# Fitting an antibody Fv to a bacterial transposase

How does an antibody grip a surface that mixes greasy side chains, charged groups and bare backbone? This site on a bacterial transposase presents all three across its strands and loops, so a binder must cover nonpolar carbon while finding partners for the polar atoms it buries.

Target: MALIVYNRENSRPQEVTYKGKRTINLDSRGTVYLSKTMSIELGILGGGRVNFAHDDETGDWYICRADNSEGFIVWKDKRCARFSAGFIVQRLMRQAKVERKSVQFMMARMPVEIGGVAYYKILLSNPILR

Starting design: VH: QVQLVQSGAEVKKPGASVKVSCKAFGYTFTNYVMHWVRQAPGQGLEWVGWIYPNNGKTKYAQKFQGRVTMTRDTSISTAYMELSRLRSDDTAVYYCARKDVFAIPGGLDVWGQGTMVTVSS VL: DIQMTQSPSSVSASVGDRVTIACRASQDIDSYLNWYQQRPGKAPQLLIYAADRLESGVPSRFSGSGSGTDFTLTINSLQPEDFATYYCQQSLRSPYTFGGGTKLEIK

Here is the predicted structure of the unmutated complex.
């Protein structure tokens, strides 16, 4: 039997990996809810700002963290990031042909990086209706 | 018309530094991330790093970290790559190439003509 | 780091042939894969971005396919100007690594 001696240098917490699903929920009131995993990966769980990006040729939509004053203001919530984006919610739900009060989409597992900014694709092809 | 024009060929000794310039024409310089890519004679392409001229942020491949510095001068639409403590295996053609920050997805759509850097004793 | 592996490293073909070049990523890169053509003595040129989208001005005989980790560049009806080296590149995140290249030579 071998004993492992732990000290301050070899007992640091391992890097936290967030294994939960990456989702975005939209409701007909124009509210956006990001799952806890998505909120942590964007760095907005305690608040902050987000932007949306849209590729007009493919119809793909992305979300990213905004570091300027022009982004959507994220409400403080320890469980998940949420914010109001009525115009964007209407466009997303219309594009996905969702007629219900709410919808959930999965987010791409990995972001694409451009100039140091991480963009997460919203997977609009497979809406999860509840 | 859109183009990237690079500085001329350089011959250096080991231990020296080289600074390559890349001047942009015909587009809004701050709307594109500038990448640097090198190619040793007879070899493939190797990504060196990027600089975003809008804010001067950079990212370098690990093997160049500590030896490469990328800068820009937005007033003359010019990006620079400086590589220090040169070794013979740094002999390569060095390219600048641009990436539209508004293209998600997208590629390196315009390349400079390349700058040959030869490191020899 | 994401490693990009191309195969074959070289291929000989005749004008009019159909050629297929493979590229494999060491991890899932979705469709964030670019293809470049490099003629001897020239800078690379973007052919395809997002795995399957032709850059403006690229002939329709070029096509790309794949997602995840396995990607293919296809050249239908090979032309004399197509004899060059082809590189894939992942564009998901830094470092933006290239494949080792595939040299297409005249038979």
């Amino acid at each position: 039997m071998a004993l492992i001696v732990y000290n301050r240098e070899n007992s640091r917490p391992q890097e936290v990996t967030y294994k939960g699903k990456r989702t975005i929920n939209l409701d007909s009131r124009g509210t956006v809810y990001l799952s806890k995993t998505m909120s942590i990966e964007l760095g907005i769980l305690g608040g902050g700002r987000v932007n949306f990006a849209h590729d007009d040729e493919t119809g793909d939509w992305y979300i990213c963290r905004a570091d300027n004053s022009e982004g959507f203001i994220v409400w403080k919530d320890k469980r998940c990031a949420r914010f109001s984006a009525g115009f964007i919610v209407q466009r997303l739900m219309r594009q996905a042909k969702v007629e219900r009060k709410s919808v959930q989409f999965m987010m791409a597992r990995m972001p694409v990086e451009i100039g140091g900014v991480a963009y997460y694709k919203i997977l609009l092809s497979n809406p999860i209706l509840r | 018309q859109v183009q990237l024009v690079q500085s001329g060929a350089e011959v250096k000794k080991p231990g020296a530094s080289v600074k390559v310039s890349c001047k942009a024409f015909g587009y809004t310089f701050t709307n594109y991330v500038m990448h640097w890519v090198r190619q040793a004679p007879g070899q493939g392409l190797e990504w060196v790093g990027w600089i975003y001229p809008n804010n001067g942020k950079t990212k370098y491949a690990q093997k160049f970290q500590g030896r490469v510095t990328m800068t820009r001068d937005t007033s003359i639409s010019t990006a620079y790559m400086e590589l220090s403590r040169l070794r013979s295996d740094d002999t390569a053609v060095y390219y600048c190439a641009r990436k539209d920050v508004f293209a998600i997805p997208g590629g390196l759509d315009v390349w400079g003509q390349g700058t040959m850097v030869t490191v020899s004793s | 780091d994401i490693q990009m592996t191309q195969s074959p490293s070289s291929v000989s073909a005749s004008v009019g042939d159909r050629v297929t070049i493979a590229c494999r990523a060491s991890q899932d890169i979705d469709s964030y894969l670019n293809w470049y053509q490099q003629r001897p003595g020239k800078a690379p040129q973007l052919l395809i971005y997002a795995a399957d989208r032709l850059e403006s001005g690229v002939p329709s005989r070029f096509s790309g396919s794949g997602s995840g980790t396995d990607f293919t560049l296809t050249i239908n009806s090979l032309q004399p100007e197509d004899f060059a080296t082809y590189y894939c590149q992942q564009s998901l995140r830094s470092p933006y690594t290239f494949g080792g290249g595939t040299k297409l030579e005249i038979k």

Every structure and outcome here is computed rather than measured. Numbering runs sequentially along each chain, and binder residues carry the prefix VH or VL.

At the start, VH I104 lies against target Y62, I114 and Y119, while VH W50 covers target G115 and G116. VL L92, S94 and Y96 hydrogen-bond to target E113, and VL D28, D30 and R53 form salt bridges with target R109, K121 and D55, respectively.

## 1. VH D100N/VL L92I

Is VH D100N/VL L92I tolerated without loss of affinity?

Prediction: No, modelled affinity falls sharply, and the starting design remains the current lead.

VH D100, in CDR-H3, only grazes target I114, and asparagine removes its charge. VL L92, in CDR-L3, rests on target M110 and V112, and isoleucine moves its branch toward the backbone. The variant has no reliable pose, and we cannot apportion the blame.

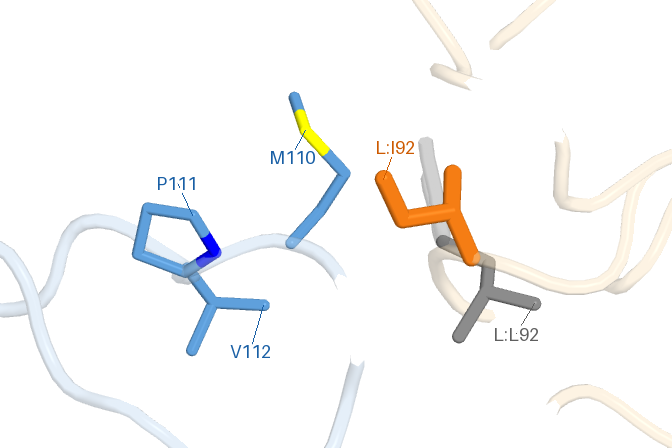
VL L92I beside target M110, P111 and V112, with the old side chain gray, the new orange and target residues blue. Dashes in these pictures mark polar contacts in a single prediction; some don't hold up in repeat predictions, and the text doesn't count them.

## 2. VH K57L

Does VH K57L cost us anything in binding?

Prediction: Yes, computed binding weakens, so lysine stays.

VH K57, in CDR-H2, has no stable target contact, and the leucine variant cannot be placed with confidence. The contacts leave this loss unexplained.

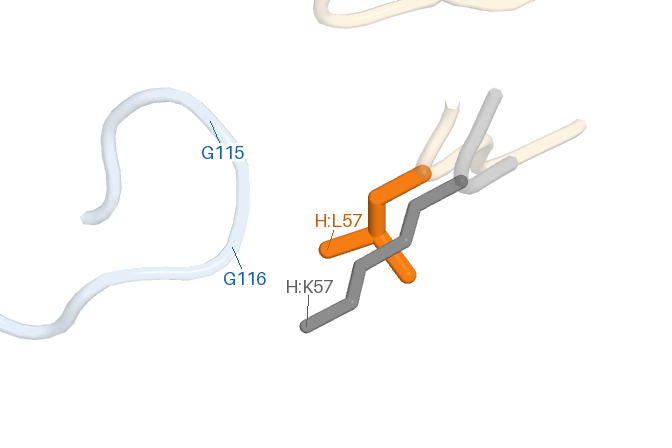
VH K57L with target G115 and G116.

## 3. VL D30Q/Y32I

Any binding penalty from VL D30Q/Y32I?

Prediction: Essentially none is expected, and no bonus either. The current lead stands.

In CDR-L1, VL Q30 trades the salt bridge with target K121 for a hydrogen bond to the target M110 backbone, while VL I32 still covers target V112. VH I104 gains contact with that valine, but VL D28 leaves target M110 and VL R53 loses its bridge to target D55. Gains and losses may cancel.

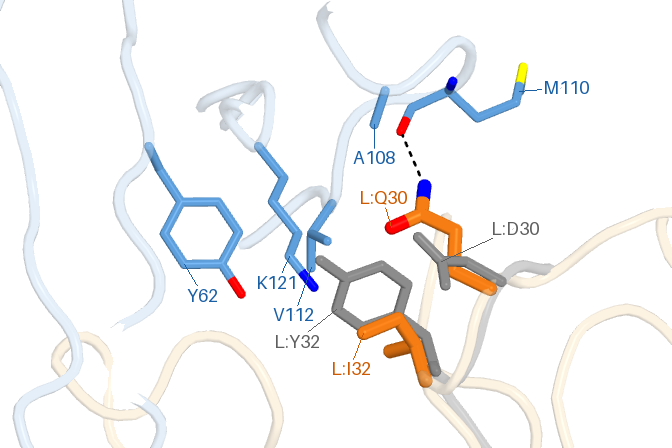
VL D30Q/Y32I near target M110, V112 and K121.

## 4. VL S94Y

Which label fits VL S94Y: beneficial, detrimental or neutral?

Prediction: Strongly detrimental, so we keep serine.

VL S94, in CDR-L3, hydrogen-bonds to target E113 through both backbone and side chain. Tyrosine also offers a hydroxyl, but its ring probably carries it too far out. No dependable pose emerges to check this.

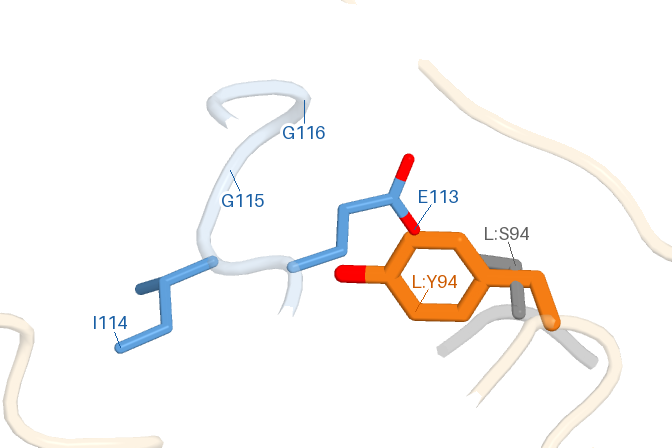
VL S94Y laid onto the earlier design's pose, beside target E113 through G116.

## 5. VH Y52E/I104L

Where does VH Y52E/I104L stand relative to the current lead?

Prediction: Far behind, and neither change is kept.

Glutamate puts a charge where VH Y52, in CDR-H2, brushes target G115. Leucine reshapes the CDR-H3 side chain nestled among target Y62, I114 and Y119. Either could hurt, and the variant's placement is too uncertain to say which.

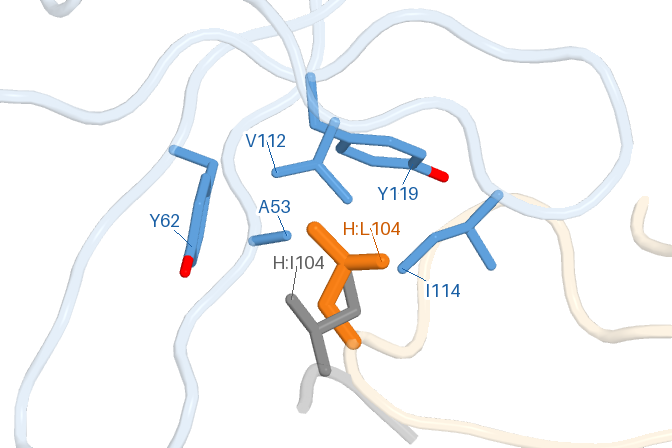
VH I104L among target Y62, I114 and Y119.

## 6. VH V101Y/I104L

Would VH V101Y/I104L make the binder better?

Prediction: Probably not; it looks far worse and is dropped.

Both original CDR-H3 residues press on target I114, and the variant finds no convincing fit. Tyrosine may crowd a space suited to valine. VH I104L is common to two large losses, which makes it suspect, but it is never tested alone.

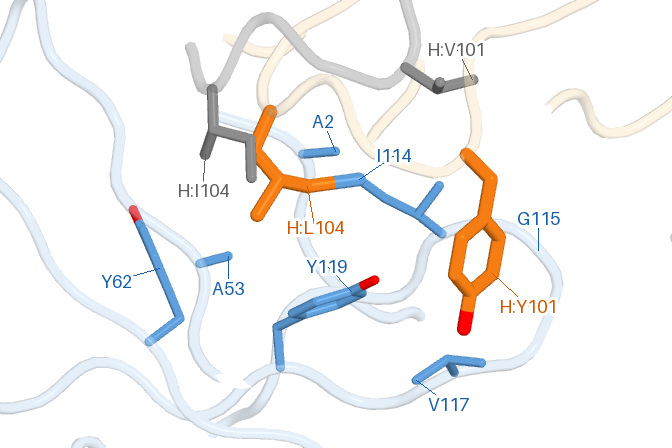
VH V101Y/I104L near target Y62, I114 and Y119.

## 7. VH N54K

Is VH N54K tolerated without loss of affinity?

Prediction: Yes, and predicted affinity even improves. This becomes the current lead.

Neither side chain at this CDR-H2 position steadily touches the target, and VL D28 loses its packing against target M110. The contacts do not explain the gain, though longer-range electrostatics might contribute.

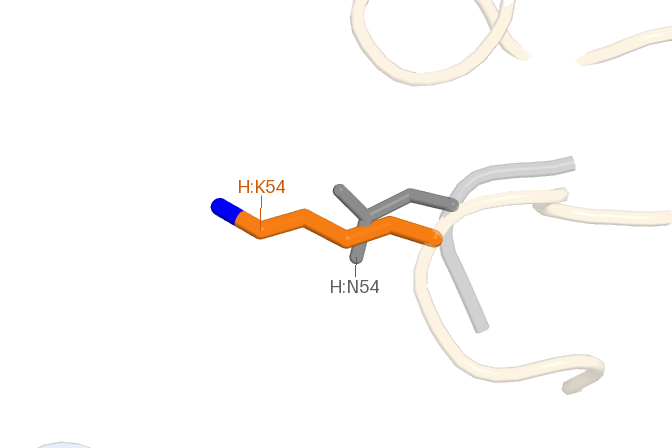
VH N54K, with no target residue close enough to draw.

## 8. VH K57L/VL L92I

Does VH K57L/VL L92I cost us any binding?

Prediction: Yes, modelled binding declines, and the pair is set aside.

Either residue at VH 57 merely skims target G115 and G116. VL I92 retains packing against target V112 and the backbone bond to target E113, but gives up target M110. That may matter, although VH K57L already hurts by itself in design 2.

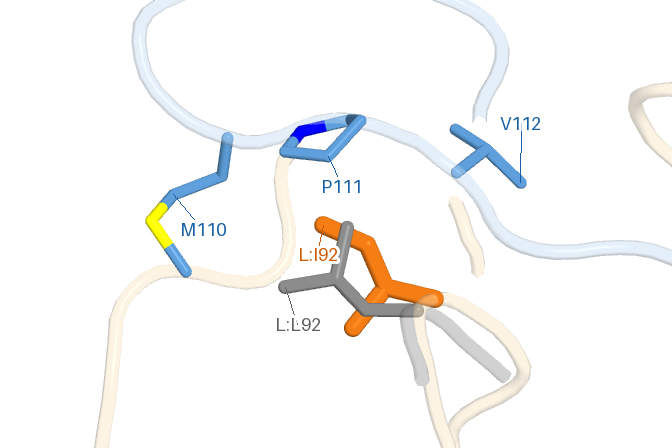
VL L92I with target M110, P111 and V112.

## 9. VL L92I/R93K

Any binding penalty from VL L92I/R93K?

Prediction: Yes, a penalty is expected, so the current lead holds.

Within CDR-L3, VL L92 sits against target M110 and V112, while VL R93 lightly touches target M110 and E113. Both changes look conservative, yet together they yield no trustworthy pose. This pair alone cannot separate their effects.

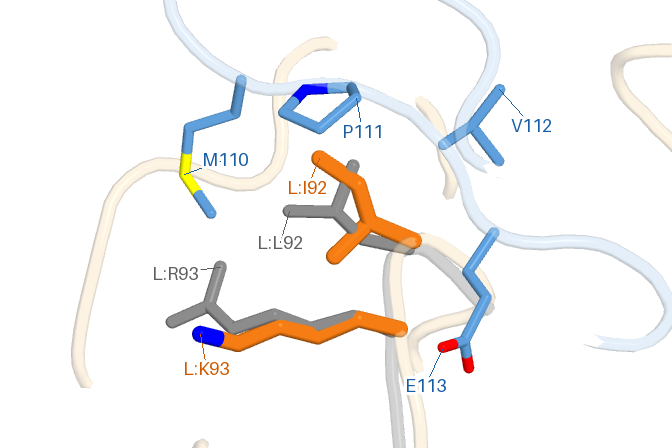
VL L92I/R93K alongside target M110 through E113.

## 10. VL R93K

Is VL R93K alone beneficial, detrimental or neutral?

Prediction: Detrimental, and arginine stays.

Lysine preserves the charge but loses the faint contacts with target M110 and E113, suggesting that arginine's reach or broad guanidinium group matters. This change could also account for the loss in design 9.

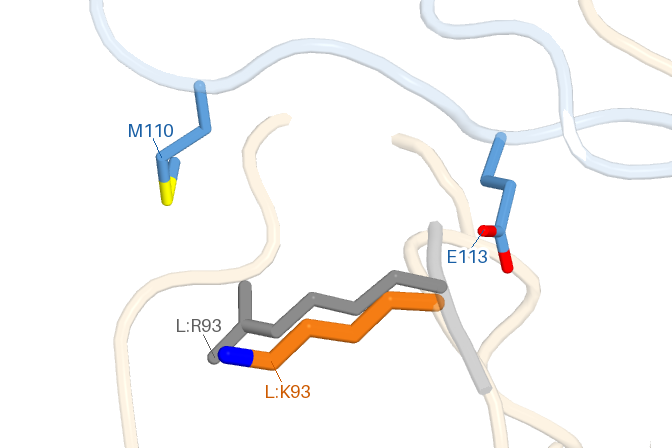
VL R93K near target M110 and E113.

## 11. VH P105A/VL L92I

Where does VH P105A/VL L92I stand against the current lead?

Prediction: Ahead, and both changes carry forward with VH N54K.

VH P105, in CDR-H3, scarcely reaches target D55 and Y62. Unlike proline, alanine has a backbone NH, and the backbones of VH A105 and I104 now both hydrogen-bond to target D55. VH I104 also gains packing against target V112, and VL R53 bonds to the target E57 backbone.

VL I92 again keeps target V112 and E113 while releasing M110. Since its other pairings all lose, VH P105A is the likelier source of the gain, but no design isolates it.

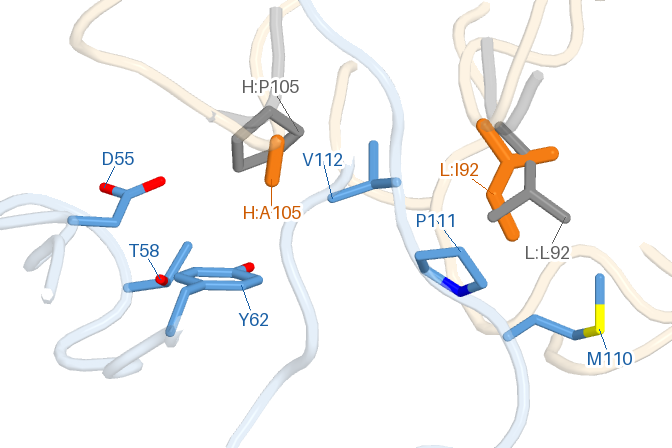
VH P105A/VL L92I with target D55, Y62, M110 and V112.

## 12. VL D28T

Would VL D28T make the binder better?

Prediction: Probably not; it looks about unchanged and is not adopted.

VL D28, in CDR-L1, begins with a salt bridge but by now only grazes target R109 and M110. Threonine makes no lasting contact, so there is apparently little to lose.

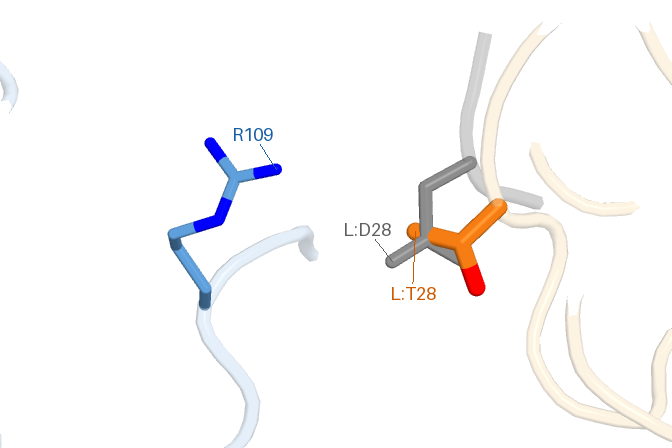
VL D28T beside target R109.

## 13. VH W50Q/VL I92Y

Is VH W50Q/VL I92Y tolerated without loss of affinity?

Prediction: No, computed affinity drops steeply, and the current lead remains.

Target G115 and G116 lack side chains, letting the flat ring of VH W50, in CDR-H2, lie close. Glutamine offers much less surface. Meanwhile, tyrosine at VL 92 may crowd target V112 and strain the backbone bond to target E113. Without a credible pose, both explanations remain open.

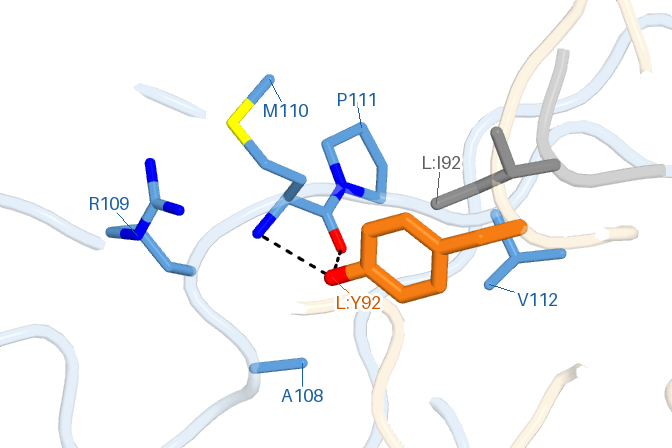
VL I92Y near target A108 through V112.

## 14. VH Y52N/P53L

Does VH Y52N/P53L cost us anything in binding?

Prediction: No, it gains predicted binding and becomes the current lead.

Where tyrosine only brushes target G115, VH N52 hydrogen-bonds to its backbone, a natural partner for a small amide. VH V33 now packs against the same glycine. Neither residue at VH 53 makes steady contact, though removing proline may let CDR-H2 adjust. The credit belongs to the pair.

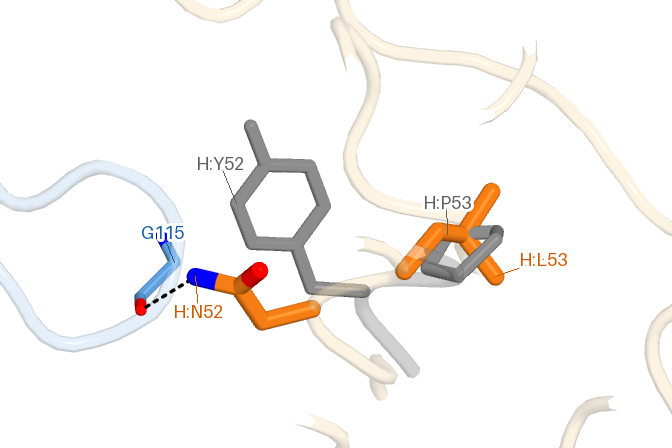
VH Y52N/P53L beside target G115.

## What this target wants

Design 14 is the best overall, combining VH Y52N/P53L/N54K/P105A with VL L92I. It is predicted to be far better than the start, with moderate confidence in its interface.

Final design: VH: QVQLVQSGAEVKKPGASVKVSCKAFGYTFTNYVMHWVRQAPGQGLEWVGWINLKNGKTKYAQKFQGRVTMTRDTSISTAYMELSRLRSDDTAVYYCARKDVFAIAGGLDVWGQGTMVTVSS VL: DIQMTQSPSSVSASVGDRVTIACRASQDIDSYLNWYQQRPGKAPQLLIYAADRLESGVPSRFSGSGSGTDFTLTINSLQPEDFATYYCQQSIRSPYTFGGGTKLEIK

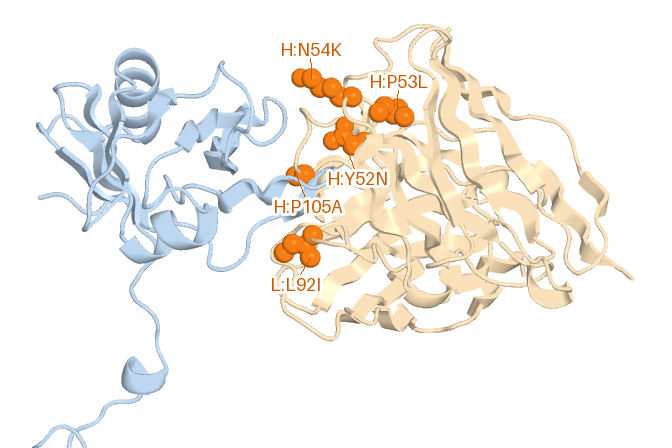
The whole final complex, target pale blue and binder pale orange, with side chains that differ from the start as orange spheres.

The predictions favor branched hydrophobic side chains over the target's strands: VH V101 on target I114, VH I104 on target Y62, V112 and Y119, and isoleucine or leucine at VL 92 on target V112. The flat VH W50 covers the target's glycines.

Around this core, they favor closely fitted hydrogen bonds: small VL S94 and aromatic VL Y96 to target E113, the backbone of VH A105 to target D55, and the amide of VH N52 to target G115. They also prefer lysine at VH 54 and 57 and arginine at VL 93, for less clear reasons, while CDR-L1 tolerates the changes tried.

They argue against bulk at VL 94, leucine at VH 57 and lysine at VL 93. On paired evidence only, they also discourage disturbing VH W50, D100, V101 or I104, or placing glutamate at VH 52 or tyrosine at VL 92.